# Binder edits against an Actinomycetes carboxypeptidase regulatory-like domain

The target is the carboxypeptidase regulatory-like domain-containing protein from Actinomycetes bacterium.

Target sequence: MTKLVGRVTVHGGEKVAETAVVELHNSVGDVVDQVQVDADGRYTYHLAPGSWSLNIWDAHGHRGKAEVELAEGDEKSCDIDLKEPEGGH

Starting minibinder: SPFRLPFLRIEIPKDPAKPPRVREARESEPGEYAVLSKEQKEKVKAFVKEQGIDAEPRFTDAGINLFFNKGVPEDAEELAQKVLDYALKLLQ

A model of the two together, with the target as the first chain:
């Protein structure tokens, strides 16, 4: 079992992403879980070892992605700064 | 696109010693959970619509996350409990 933690921010880390959802995907793309950040923008996942992907969004249209590799007994920190989506095409 | 935040988690642990529940999902909890079939997921979506619940259910391996379209209403836990009760009937 491993532990993945982190903090979600916006505006280059100037502000906490107060309403963000961190969506966890396994290596084949299934949506395994979703968690809400706390008041400080922090999230925690308890995971099996392997390759994991995160999709993150907030209520204001900001988005982020991350990929992590976790080995048995790891505790990793993955901080994510959300960006504005590309404007209307 | 507007985002549907926040949400409530509906979960049904496979361990019979753990009760089904509605909760905020601030942290993942290890364990095995009941997963609905494709047909059962469609029935839950239809139930949410038929009950007039202004929310979108999303399904994960950990349960059903009920995303309220206009923010969390005062009766959100009651609404999520209705969805949990229906899901339990489907899983009998």
């Amino acid at each position: 079992m491993t532990k993945l933690v982190g903090r979600v921010t916006v505006h280059g880390g100037e502000k906490v992403a107060e309403t963000a959802v961190v969506e966890l995907h396994n290596s084949v793309g299934d949506v395994v879980d979703q968690v809400q950040v706390d008041a400080d923008g922090r999230y925690t996942y308890h995971l099996a070892p392997g390759s994991w992907s995160l999709n993150i969004w907030d209520a204001h249209g900001h988005r982020g992605k991350a990929e992590v590799e976790l080995a048995e007994g790891d505790e990793k920190s993955c901080d994510i700064d959300l960006k504005e989506p590309e404007g209307g095409h | 696109s507007p985002f549907r935040l926040p949400f409530l988690r509906i979960e049904i642990p496979k361990d019979p010693a753990k009760p089904p529940r509605v909760r905020e999902a601030r942290e993942s909890e290890p364990g095995e959970y009941a997963v609905l079939s494709k047909e059962q997921k469609e029935k839950v979506k239809a139930f949410v619509k038929e009950q007039g619940i202004d929310a979108e259910p999303r399904f994960t391996d950990a349960g059903i996350n009920l995303f309220f379209n206009k923010g969390v209403p005062e009766d959100a836990e009651e609404l999520a409990q209705k969805v949990l009760d229906y899901a339990l009937k489907l899983l009998q």

All structures and outcomes here come from structure prediction, and none from binding measurements.

## 1. F7K/N65R

F7K/N65R scores far below the starting design, which remains the template, the best design so far. Binder Phe7 lies against target Val21 and the Gln34–Gln36 strand, while binder Asn65 hydrogen-bonds to Gln34. The candidate has no reliable pose, perhaps because long, charged side chains suit these sites poorly.

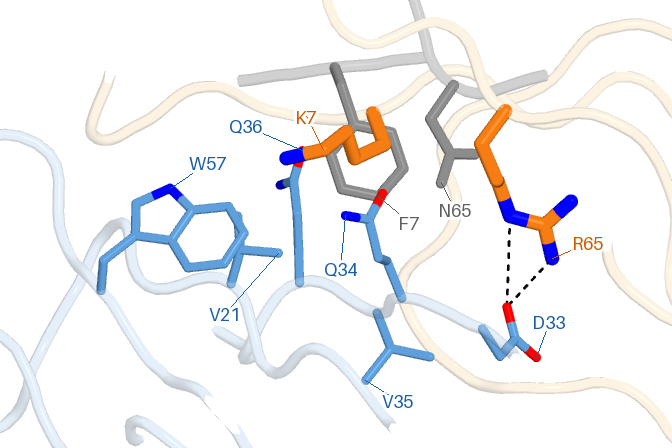
F7K/N65R near target Val21 and Gln34–Gln36, with old side chains gray, new ones orange and target residues blue. The close-ups each come from a single predicted structure, whose polar contacts are dashed; some don't hold up in repeat predictions, and the text doesn't count them.

## 2. R26M/D61E

With R26M/D61E the modelled interaction gets stronger, and this candidate becomes the template. Arg26, in a binder loop, hydrogen-bonded to the backbone of target Val37. Met26 instead rests against target Gln36 and Asp38 and pairs its backbone with Thr44, which may anchor the loop better. Binder Glu61 keeps the contacts with target Val32 but approaches the like-charged Asp30. Neither edit is tested alone.

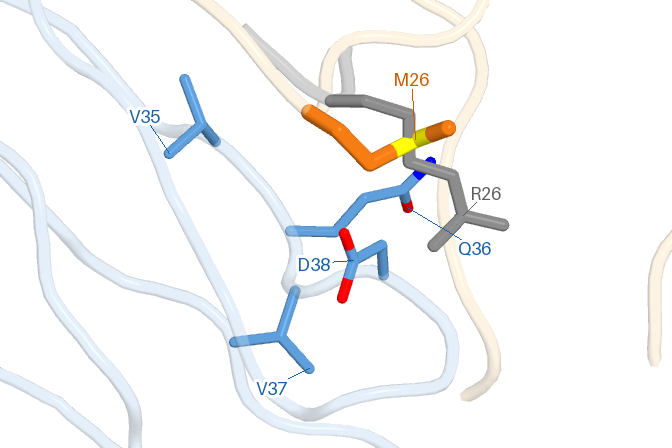
R26M beside target Gln36, Val37 and Asp38.

## 3. F3M/E27H

F3M/E27H ranks lower than the template. Binder Phe3 contacted target Ala59 and His60, and binder Glu27 lay against target Thr44 and His46, hydrogen-bonding to the latter. Both replacements only graze the target, and binder Met26 loses its hold on target Asp38 and Thr44. The loosened loop is a plausible cause.

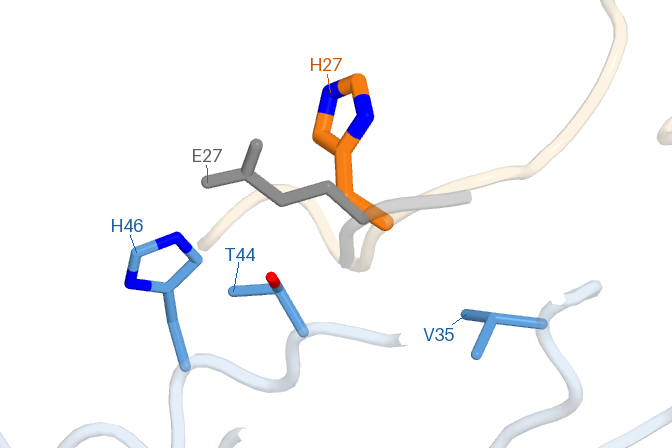
E27H near target Val35, Thr44 and His46.

## 4. R9K/M26Q

R9K/M26Q is predicted to stabilize the complex greatly and becomes the template. Lys9, on the binder's first strand, keeps arginine's salt bridge with target Asp33 and hydrogen bond to the Gln34 backbone. Binder Gln26 likewise keeps methionine's contacts. Binder Glu61 adds a backbone bond with target Val31, while binder Phe3 leaves target Ala59 and His60. These small shifts do not explain so large a gain.

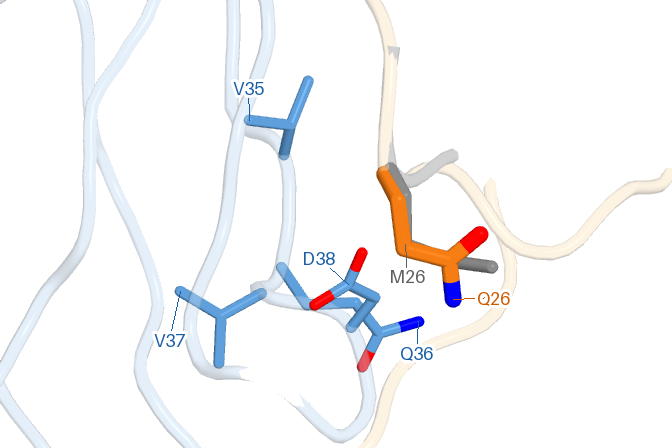
M26Q beside target Gln36 and Asp38.

## 5. K9R/R58P

K9R/R58P scores far below the template and is dropped. No dependable pose emerges. Earlier templates accommodated Arg9, so suspicion falls on binder position 58, where arginine only brushed the target. That residue lies in a strand, which proline, lacking a backbone NH, may disrupt.

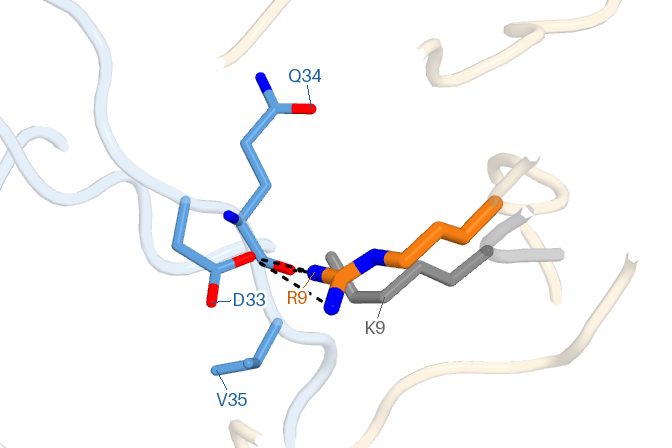
K9R near target Asp33, Gln34 and Val35.

## 6. S28A/R58Q

S28A/R58Q is predicted to be very harmful. Binder Ser28 made two hydrogen bonds, to the backbones of target Thr44 and His46. Ala28, lacking the hydroxyl, retains only the packing on target Tyr45. Binder Gln58 gains a hydrogen bond to target Gln34, but binder Phe7 loses contact with Gln36. The losses apparently outweigh the new bond.

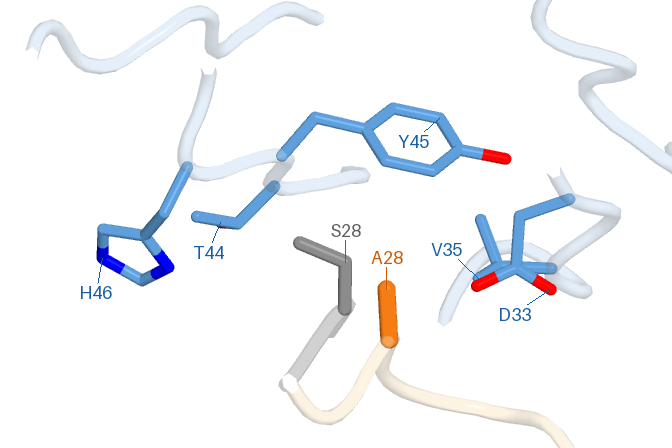
S28A beside target Thr44, Tyr45 and His46.

## 7. A25Y/Q26H

A25Y/Q26H ranks far lower than the template. Binder Tyr25 keeps alanine's backbone bond with target Gln36, spreads over Asp33–Val35 and hydrogen-bonds to Asp33. Binder His26 adds bonds to the backbones of target Gln36 and Val37. However, binder Lys9 and Glu61 lose their bonds to target Gln34 and Val31, respectively, suggesting that the added bulk displaces existing anchors.

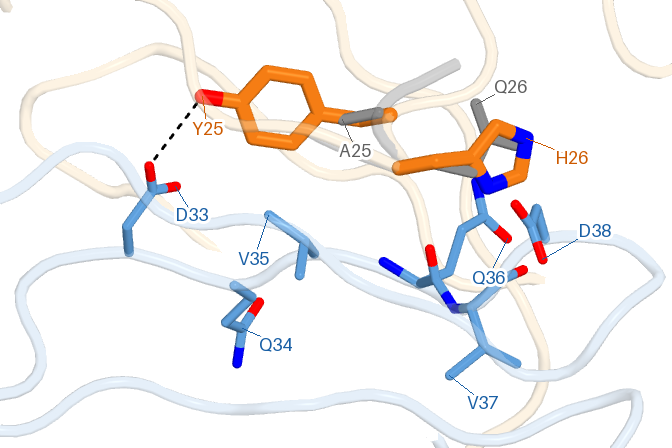
A25Y/Q26H along target Asp33–Asp38.

## 8. Q26H/S28W

The modelled interaction gets much weaker with Q26H/S28W. Binder His26 behaves as before, and binder Trp28 reaches beyond serine's footprint to target Val32, Asp33 and Leu47. Binder Glu61 and Ala62 lose backbone bonds to target Val31 and Val32, respectively, so the large ring may crowd their loop. His26, shared with the previous candidate, could also be responsible.

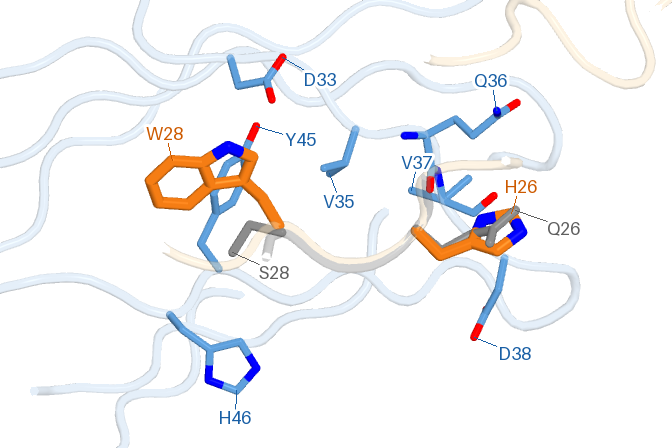
Q26H/S28W near target Asp33, Gln36–Asp38, Tyr45 and His46.

## 9. L5K/A62Q

L5K/A62Q is predicted to be harmless, ranking about level with the template, which is retained. Binder Leu5 hardly met the target, whereas Lys5 leans on target Gln36. Binder Gln62 preserves alanine's contacts and adds packing on target Val32. Both loop positions seem to tolerate these polar side chains without profiting from them.

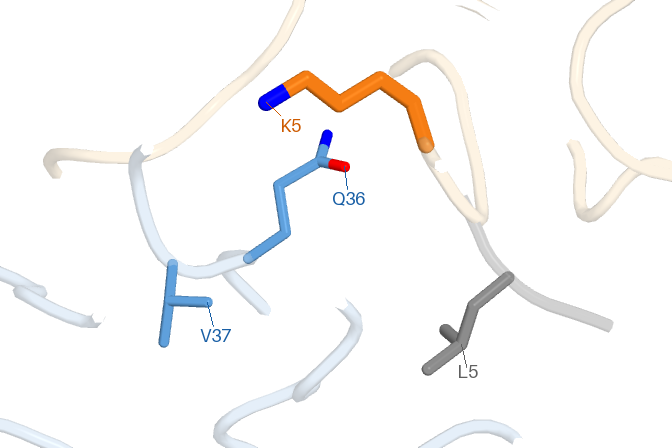
L5K near target Gln36 and Val37, with the old binder laid onto the new pose.

## 10. P2S/F7L

P2S/F7L is predicted to destabilize the complex severely. Binder position 2 makes no lasting target contact with either residue. Binder Leu7 still covers target Gln34–Gln36 but, unlike phenylalanine, misses Val21. Losing that hydrophobic contact is the likelier cause, although an indirect effect of P2S remains possible.

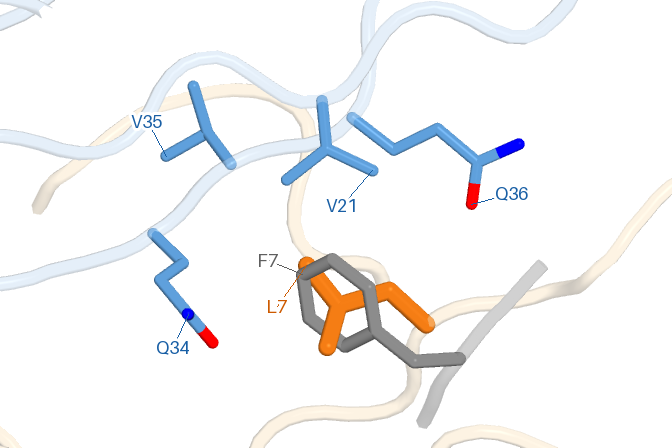
F7L near target Val21 and Gln34–Gln36.

## 11. K9R/A25G

K9R/A25G scores far below the template. Binder Arg9 and Gly25 reproduce their predecessors' contacts, and binder Glu27 and Ser28 gain some. Yet binder Gln26 releases target Asp38 and Thr44, and binder Phe7 loses its backbone bond to target Gln36. Glycine may make the loop too flexible, or arginine may simply fit less well than lysine.

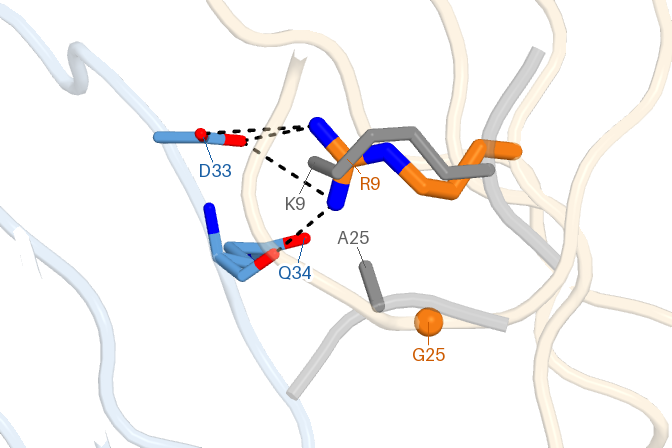
K9R/A25G near target Asp33 and Gln34.

## 12. P6L/T60P

P6L/T60P is predicted to be helpful and becomes the template. Binder Pro6 only skimmed target Gln36. Leu6 packs against target Thr19 and Val21 and, with a backbone NH now available, hydrogen-bonds to Gln36. Binder Pro60 keeps threonine's contacts with target Val31 and Asp33, gives up Gln34, and may stiffen its loop. Binder Phe67 also reaches target Trp57. Either edit could account for the gain.

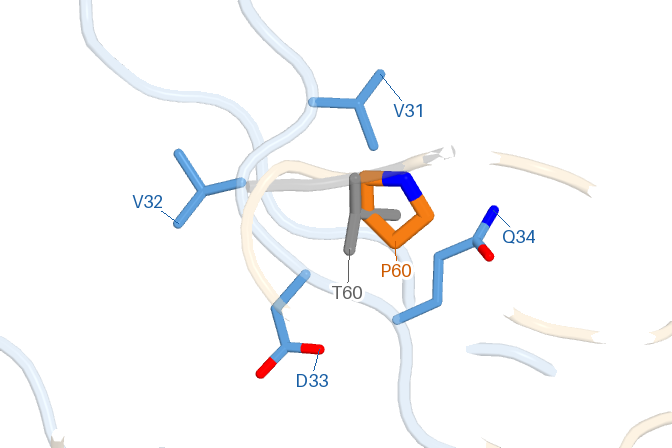
T60P beside target Val31–Gln34.

## 13. F7W/S28L

F7W/S28L ranks far lower than the template, and its pose is uncertain. Tryptophan may be too large for binder Phe7's place between target Val21 and Gln34–Gln36. Leucine lacks the hydroxyl with which binder Ser28 engages the backbone of target His46. The two effects cannot be separated.

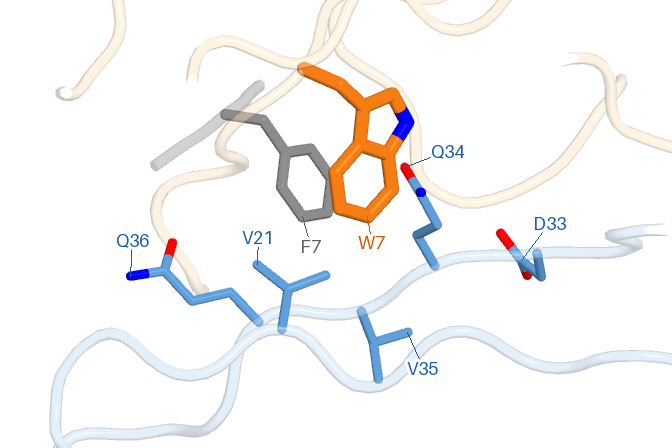
F7W near target Val21 and Asp33–Gln36.

## 14. L6M/E27K

L6M/E27K makes the modelled interaction weaker. Binder Met6 keeps the backbone bond to target Gln36 but abandons Thr19 and Val21. Binder Lys27 loses glutamate's contacts with target Thr44 and His46 and only brushes Val35. New contacts from binder Phe3 to target Asp38 and Ala39 apparently do not compensate.

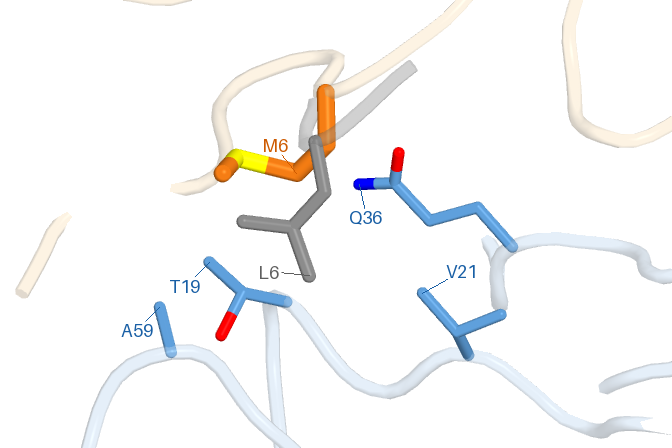
L6M near target Thr19, Val21 and Gln36.

## 15. R4L/A62R

R4L/A62R scores below the template. Binder Leu4 retains arginine's backbone bond to target Gln36 but no longer touches Ala39. Binder Arg62 extends to the backbone of target His46, while binder Ser28 turns its side-chain bond from that backbone to target Asp33. The long arginine may compete with serine for the site.

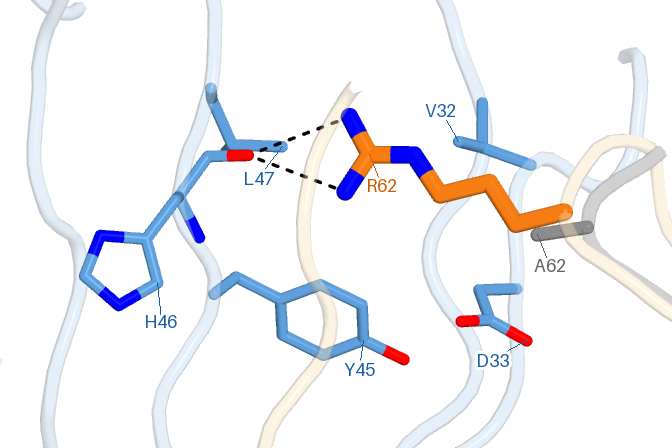
A62R near target Val32, Asp33 and His46.

## 16. K9Y/E27R

K9Y/E27R is predicted to be very harmful, and the candidate cannot be placed reliably on the target. Tyrosine cannot replace binder Lys9's salt bridge with target Asp33, and arginine reverses the charge of binder Glu27 beside target His46. Either change could undo the interface.

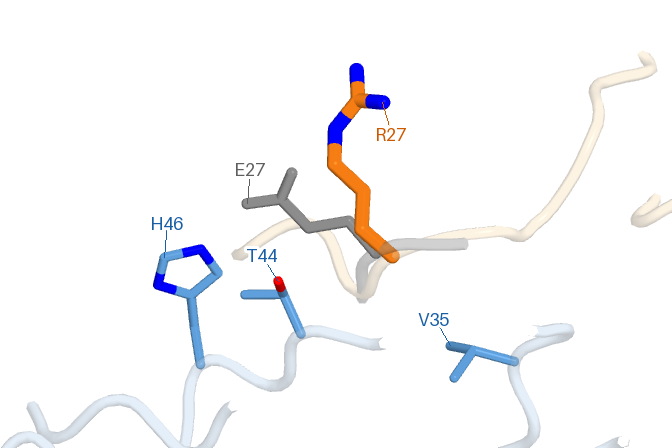
E27R near target Val35, Thr44 and His46.

## The final design and what the target favors

The best design is candidate 12, which carries P6L/R9K/R26Q/T60P/D61E. It ranks far higher than the start and has a confidently predicted interface.

Final sequence: SPFRLLFLKIEIPKDPAKPPRVREAQESEPGEYAVLSKEQKEKVKAFVKEQGIDAEPRFPEAGINLFFNKGVPEDAEELAQKVLDYALKLLQ

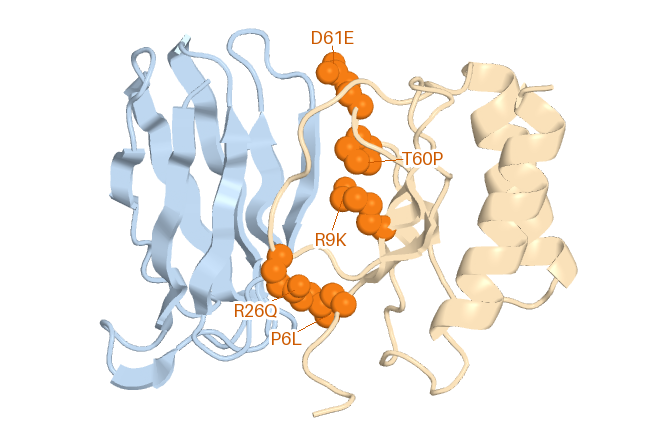
The final complex, with the target pale blue, the binder pale orange and side chains that differ from the start as orange spheres.

Because every candidate combines two edits, preferences at single positions are inferences. The predictions favor hydrophobic cover for target Val21, from binder Leu6 and Phe7, with Phe67 also reaching target Trp57. They favor a positive side chain at binder position 9, preferably lysine, opposite target Asp33.

The binder's 25–28 loop fares best with a small Ala25 paired to target Gln36, Gln26 against target Asp38, Glu27 hydrogen-bonded to target His46, and Ser28 engaging the Thr44 and His46 backbones. Binder residues 60–62 hold target Val31–Asp33, largely through backbone bonds from Glu61 and Ala62.

The predictions argue against replacing binder Phe7 or Ser28, placing basic residues at binder position 27, adding bulky rings at 25, 26 or 28, and putting proline in the strand at 58. Extra contacts appear to be a poor trade when they displace the hydrogen bonds already made to the target's backbone.